User: The target is Glycosyltransferase 2-like domain-containing protein.

Target sequence: MKKNLSAVIITRNDSDDLEDCIKELSFADEIIVIDNNSTDDTAKIAKSLKAMVYNVGGLDFSYLRNIGKEKSEGEWILYIDTDERITKELKNEIVSFLKKPGDYMAGLFIRKNFFFGSPWNHSDRMTRLMKKEALIGWHGQLHETPHVRGNVYTFKNPLLHYTHDNLTQMVSKTNEWSEIEAQLRYQNNHPHIVGWRLIRVMITAFFQSYIREGGWKCKTVGVVESIYQSFSMFITYAKLWEKQNRALIEEKDYDKPNS

Starting minibinder sequence: GKEEKIKILKELIKEGFEEKKKHPDDDILNKLIITLQALYALYTVFPEEEVAQEVPEVAEALREMKEAAGGKNKQEMKIFERALKLLGV

Backbone model:
Amino acid sequence: MKKNLSAVIITRNDSDDLEDCIKELSFADEIIVIDNNSTDDTAKIAKSLKAMVYNVGGLDFSYLRNIGKEKSEGEWILYIDTDERITKELKNEIVSFLKKPGDYMAGLFIRKNFFFGSPWNHSDRMTRLMKKEALIGWHGQLHETPHVRGNVYTFKNPLLHYTHDNLTQMVSKTNEWSEIEAQLRYQNNHPHIVGWRLIRVMITAFFQSYIREGGWKCKTVGVVESIYQSFSMFITYAKLWEKQNRALIEEKDYDKPNS
Amino acid sequence: GKEEKIKILKELIKEGFEEKKKHPDDDILNKLIITLQALYALYTVFPEEEVAQEVPEVAEALREMKEAAGGKNKQEMKIFERALKLLGV
Repeated sequence: MKKNLSAVIITRNDSDDLEDCIKELSFADEIIVIDNNSTDDTAKIAKSLKAMVYNVGGLDFSYLRNIGKEKSEGEWILYIDTDERITKELKNEIVSFLKKPGDYMAGLFIRKNFFFGSPWNHSDRMTRLMKKEALIGWHGQLHETPHVRGNVYTFKNPLLHYTHDNLTQMVSKTNEWSEIEAQLRYQNNHPHIVGWRLIRVMITAFFQSYIREGGWKCKTVGVVESIYQSFSMFITYAKLWEKQNRALIEEKDYDKPNS
Repeated sequence: GKEEKIKILKELIKEGFEEKKKHPDDDILNKLIITLQALYALYTVFPEEEVAQEVPEVAEALREMKEAAGGKNKQEMKIFERALKLLGV
């Protein structure tokens, strides 16, 4: 019997969130978990909840999502991250849409963010439901986006995103992902980082969060988040500079006799 | 030009801090000072033509802040008005 909906989760060390995420996806005909070399109980939990688990390590998130497409048997694919939540209302809207999709080939969600338990002023627009045949693929290594052909339906009910709620965990994840992003940019021959670039990326990140996303409308949360975004961009570019600078030092040491 | 805008922003930030001494619990005033500091940083670090691309969003934020303030503090309103005039929208 042909499956109608496949849910795809890419995950790494999400044992705290995964069970609730999978349970909200019980309306899907299959749940596919792409496990990115988790070292905690993530894969064990997914298997115990009857998800189809594939271990696929890598730094390229678009590749991981494309493996999820490859393993999917459903006519439609729903991509959900472990820290996102589907309300009853959104679930009912998705189910109704899939009964009569018309000529729509994809579904766009308005993602409502909660930082430190507080609603954030800015919402994201994310295409996360697509007909498998219309999904050309995902592209972009860490900021992956889907390429879908055809008309896109905008869902009315928001997708909820509970994130940035523990600074210790945020710093730990930023340390890991900033290393990955710096390495990718270095491998792609990013121009050499100079000190002004570090200042510029911090200012741009603060402005984006505090002004453009409306962080100023929040109390202390708005300032904490905006400074954190500045730090995140700083450390990423500083790690890129570190890789570039280390290569210059190693080049000089190799070319120069001992003096 | 850019140099005059930086000079005016310095003056407005100073005026904001002076007003903060009089009204230490004014939340909108704090947000205004932060926004003026962000503008100051933008003009000092980026070419003016790049800053000009950001002006509409800053002006909108300043108008929303000014409306939320409600007009109770006349000096604060003057700072808002001068900041918006500096942006030339």

Expert: Every structure and every effect on binding described here comes from computation, not experiment.

User: With the starting binder as the reference, what would you expect from the replacement V45A?

Expert: Expect roughly unchanged binding. V45, in the binder's second helix, rests against the target's W196, R200 and I203. The smaller alanine keeps only W196, with which it also forms a backbone hydrogen bond. That bond may offset the lost packing, or valine may contribute little to begin with. The reference keeps V45.

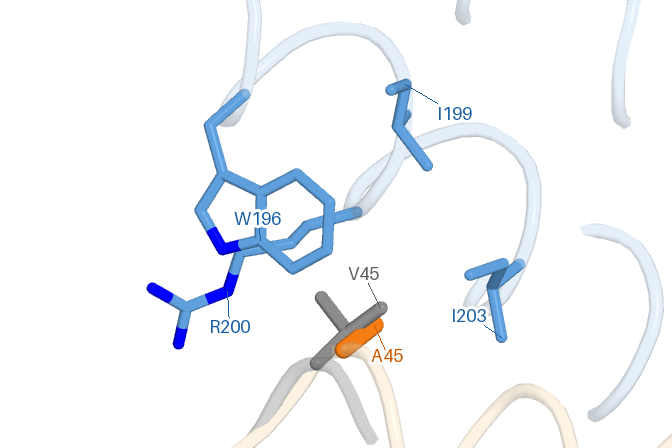
V45A in the binder, with the old side chain gray, the new one orange, and target residues W196, I199, R200 and I203 blue. Only one of the repeated predictions is pictured each time, with dashes for its possible hydrogen bonds; some don't hold up in repeat predictions, and the text doesn't count them.

User: Is K31Y harmful or helpful to the complex?

Expert: Harmful, by the prediction. The binder's K31, in helix 2, lies against the target's W216 and hydrogen-bonds to its backbone. With tyrosine there, the binder cannot be placed reliably, so its new contacts are unknown. A rigid ring may fit poorly where a flexible lysine can bend aside. The reference stays.

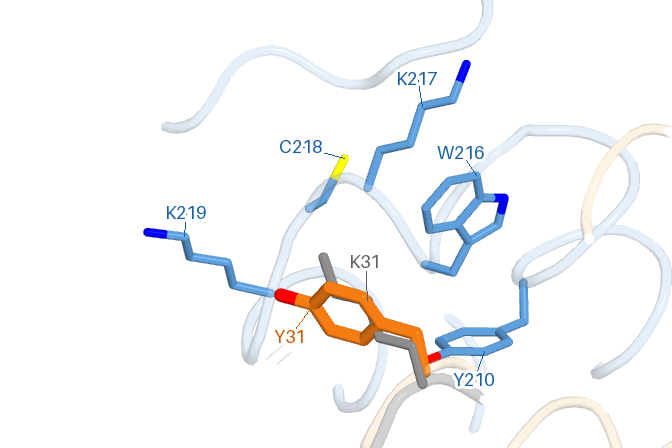
Binder replacement K31Y, with target residues Y210, W216, K217, C218 and K219.

User: Do E57G and A61R together reduce how well the binder holds on?

Expert: Yes, the predicted hold is reduced. Both positions are in binder helix 3, where E57 meets the target's R212 and A61 sits against its I211 and W216. The variant has no dependable bound structure. Glycine may loosen the helix, and arginine may crowd a hydrophobic spot while bringing positive charge near R212, but the two effects cannot be separated. Neither replacement is kept.

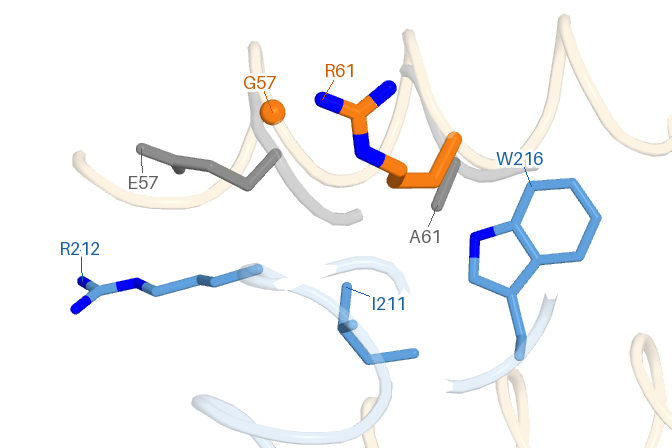
Binder replacements A61R and E57G, with target residues I211, R212 and W216.

User: Does V45W leave binding unchanged?

Expert: No, predicted binding goes up. Like valine, tryptophan touches the target's W196 and I203, but it also reaches I199, and a backbone hydrogen bond to R200 takes the place of packing there. The broad ring probably covers more of this hydrophobic stretch of target helix. This variant becomes the reference.

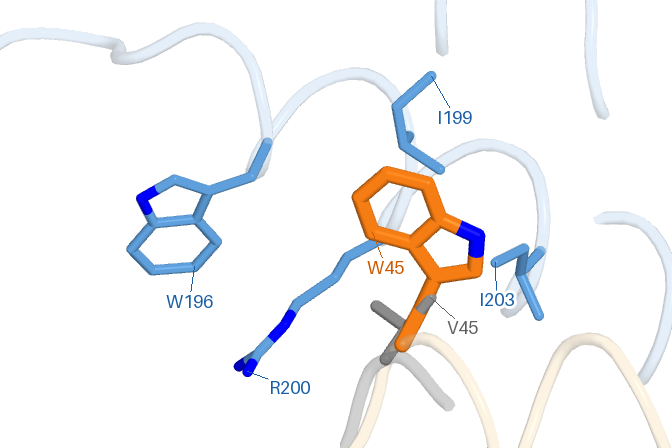
Binder replacement V45W, with target residues W196, I199, R200 and I203.

User: Which direction does affinity move with E57D and M65L?

Expert: Steeply downward, as computed. In the reference, binder E57 forms a salt bridge with target R212, while M65, further along helix 3, leans on target W216. The variant's position on the target is uncertain. Aspartate keeps the charge but has less reach, and leucine is shorter and more branched than methionine, so either could spoil a fit despite looking conservative. Both are dropped.

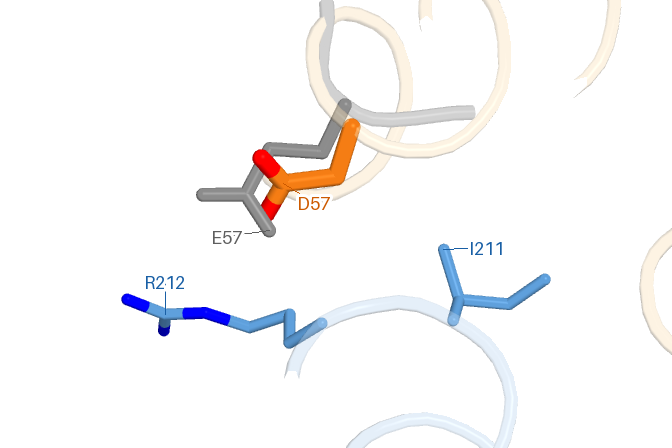
Binder replacement E57D, with target residues I211 and R212.

User: What would you expect from F46D with M65I?

Expert: Expect much weaker binding. F46, in the binder loop after helix 2, covers the target's R200 and I203, and binder M65 contacts target W216. No trustworthy arrangement emerges for the variant. Aspartate might seem a good partner for R200, but it gives up the ring that shields I203, while isoleucine branches close to the backbone and may meet W216 awkwardly. Either could account for the loss, and the reference is unchanged.

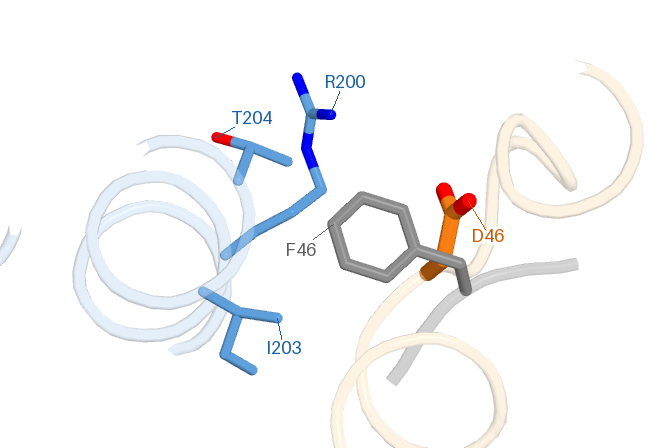
Binder replacement F46D, with target residues R200, I203 and T204.

User: Is the pair W45M and E54L harmful or helpful?

Expert: It is predicted to be very harmful. The binder loses the ring that spans target W196, I199 and I203. It also loses E54 in helix 3, which touches target F207 and pairs with the charge of R212. The modelled complex is too uncertain to show what methionine and leucine do instead, so thinner packing and the missing salt bridge are only plausible causes. Neither replacement carries forward.

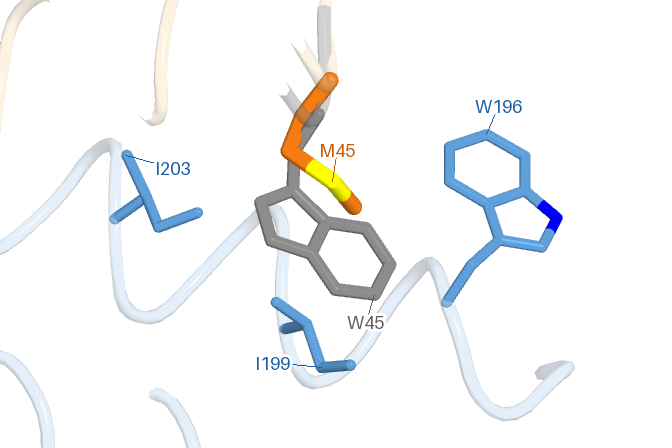
Binder replacement W45M, with target residues W196, I199 and I203.

User: Do L42M and E54Y loosen the binder's hold?

Expert: No, the modelled hold becomes firmer. In binder helix 2, M42 meets the same target residues as leucine, I203 and F207. Y54 gives up glutamate's contact with F207 and its salt bridge to R212, and only grazes target T204, against which binder F46 now also settles.

These contacts do not clearly explain the gain or assign it to either replacement. They do suggest that the salt bridge from position 54 is dispensable in this setting. The reference now carries M42, W45 and Y54.

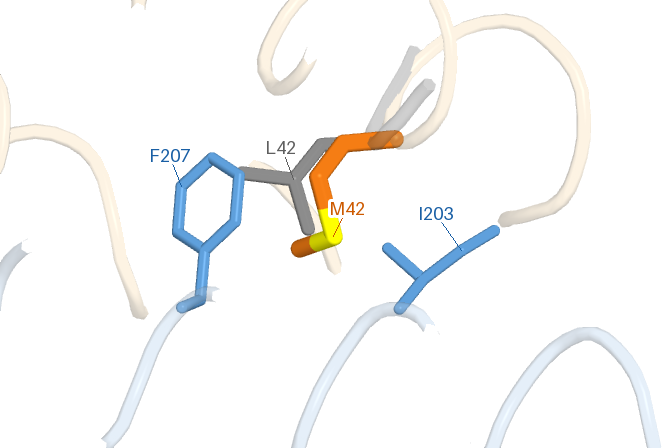
Binder replacement L42M, with target residues I203 and F207.

User: Do A38I and E64L leave binding unchanged?

Expert: Yes, predicted binding is about the same. In binder helix 2, A38 touches target F206 and F207, whereas I38 touches F206 and I211. In helix 3, L64 retains glutamate's contact with target W216 but cannot form its salt bridge to K217. The changes may each be minor, or they may cancel. The reference keeps A38 and E64.

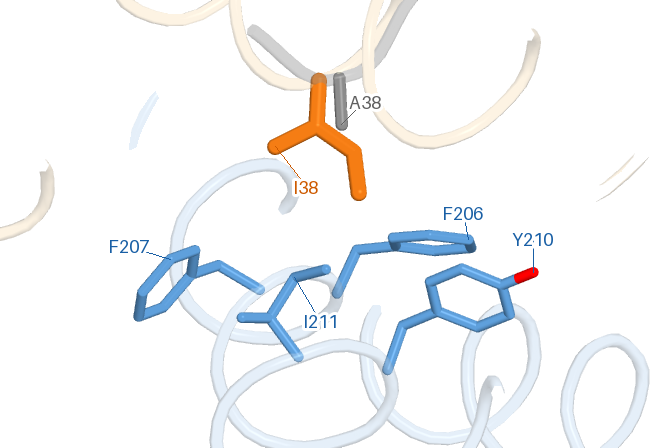
Binder replacement A38I, with target residues F206, F207, Y210 and I211.

User: Which way does affinity go with D27Y and M42G?

Expert: The computed affinity falls sharply. Binder D27, in helix 2, has no consistent partner on the target in the reference, while M42 lies against target I203 and F207. The variant finds no convincing placement. Glycine would be expected to leave a gap in the hydrophobic contact and destabilize the helix, although the new tyrosine may share the blame. Both are set aside.

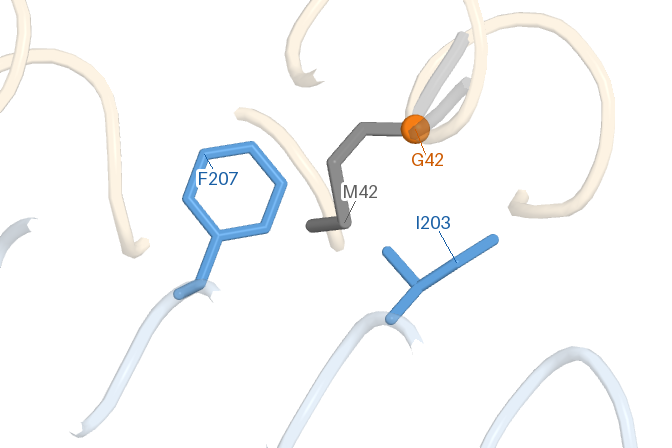
Binder replacement M42G, with target residues I203 and F207.

User: What would you expect if K31A and W45Y were applied together?

Expert: Expect stronger binding, probably. Binder A31 still touches target W216, though without lysine's hydrogen bond. Y45 preserves what tryptophan provides: packing against target W196, I199 and I203, and the backbone hydrogen bond to R200. Elsewhere, binder D27 gains contact and a salt bridge with target K219, while binder A61 loses touch with W216.

Removing a lysine may make it easier for D27 to pair with K219, but neither replacement is tested alone. This variant becomes the reference, with A31, M42, Y45 and Y54.

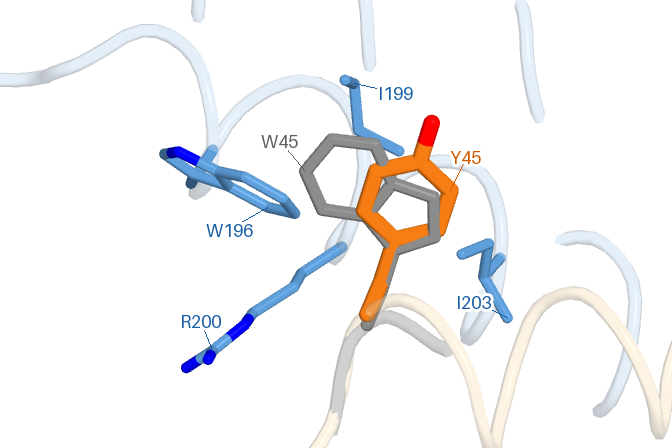
Binder replacement W45Y, with target residues W196, I199, R200 and I203.

User: Does combining D27L with V58K help or harm the complex?

Expert: It does great harm in the prediction. Leucine cannot maintain binder D27's salt bridge to target K219. V58, in binder helix 3, sits against target F207, so lysine there would bring a charge onto a hydrophobic surface. Both explanations are inferences, since the variant's contacts cannot be established with confidence. The reference stands.

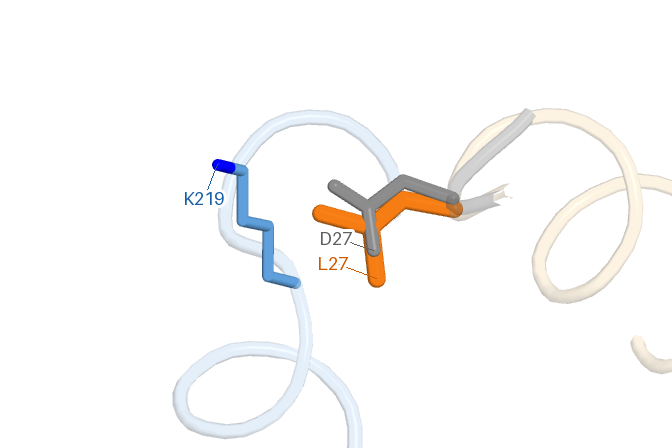
Binder replacement D27L, laid onto the earlier design's pose, with target residue K219.

User: Do Y45F and M65L reduce the hold on the target?

Expert: Yes, a weaker hold is predicted. Binder F45, lacking tyrosine's hydroxyl, keeps target I199 and I203 but loses W196 and the backbone hydrogen bond to R200. Binder L65 still reaches target W216, although nearby A61 parts from target I211. M65L also appears in the unfavorable variant with E57D, which casts suspicion on it without isolating its effect. The reference retains Y45 and M65.

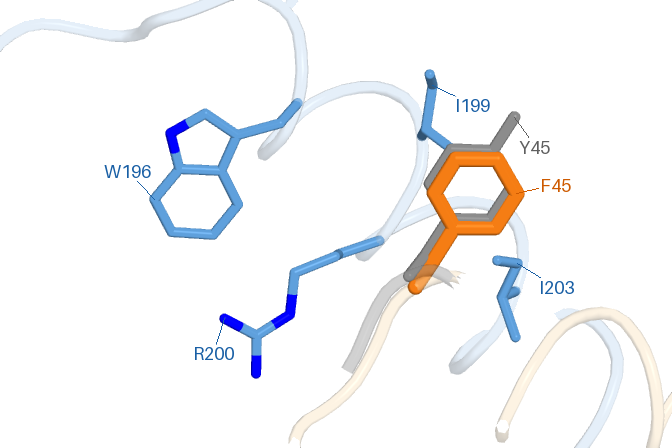
Binder replacement Y45F, with target residues W196, I199, R200 and I203.

User: Is binding unchanged with I28M and Y45W?

Expert: Yes, computed binding stays about level. Binder I28, in helix 2, only brushes target W216. Methionine makes fuller contact, but binder A31 loses its own, so one contact may simply substitute for another. W45 has the same target partners as Y45, consistent with either ring suiting this site. The reference is not replaced.

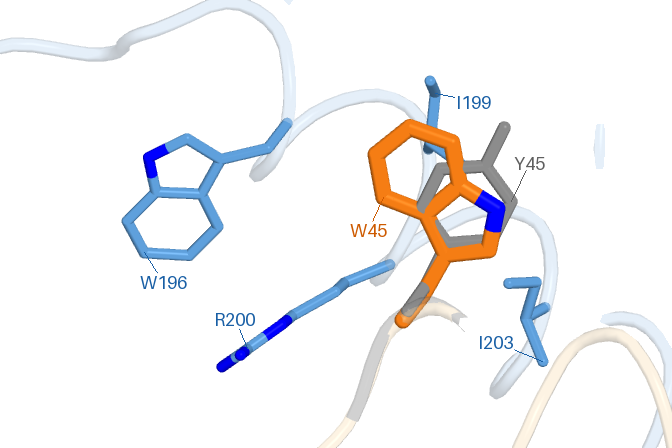
Binder replacement Y45W, with target residues W196, I199, R200 and I203.

User: Which design ranks best overall?

Expert: The one carrying K31A, L42M, V45Y and E54Y relative to the start. Its predicted binding is far better than the starting binder's, and its interface is modelled with confidence.

Final sequence: GKEEKIKILKELIKEGFEEKKKHPDDDILNALIITLQALYAMYTYFPEEEVAQYVPEVAEALREMKEAAGGKNKQEMKIFERALKLLGV

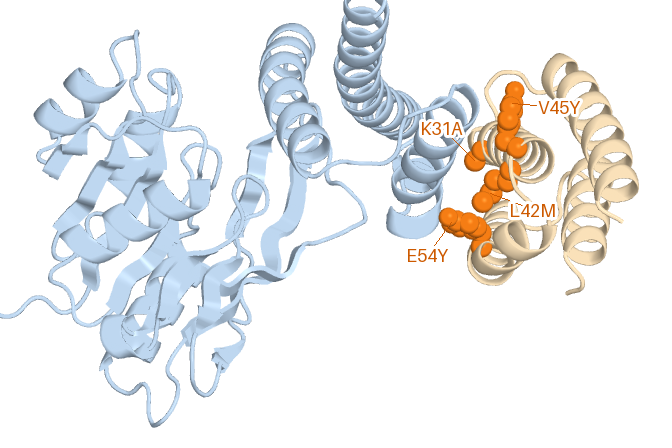
The whole final complex, with the target pale blue, the binder pale orange, and side chains that differ from the start as orange spheres.

User: What does this target want from a binder?

Expert: The predictions favor two helices that cover its hydrophobic surface, from W196 to W216. The clearest preference is at binder position 45, for tyrosine or tryptophan spanning target W196, I199 and I203. Beside it, binder F46 covers target R200, I203 and T204. In the best design, binder M42, Y54 and V58 gather around target F207, with Y54 also reaching R212, though M42 and Y54 are supported only as a pair. Binder I34 meets target F206 and Y210.

Near target I211 and W216, the favored binder has small alanines at 31 and 61 and a flexible methionine at 65. Acidic side chains complement the surrounding positive charges: binder D27, E57 and E64 pair with target K219, R212 and K217 respectively, although the last pairing can be lost alongside A38I at little predicted cost.

The predictions argue against tyrosine at binder position 31. Less certainly, because the replacements come in pairs, they also disfavor glycine at 42 or 57, charge at 46, 58 or 61, methionine or phenylalanine at 45, branched side chains at 65, shortening E57, and giving up the acid at 27.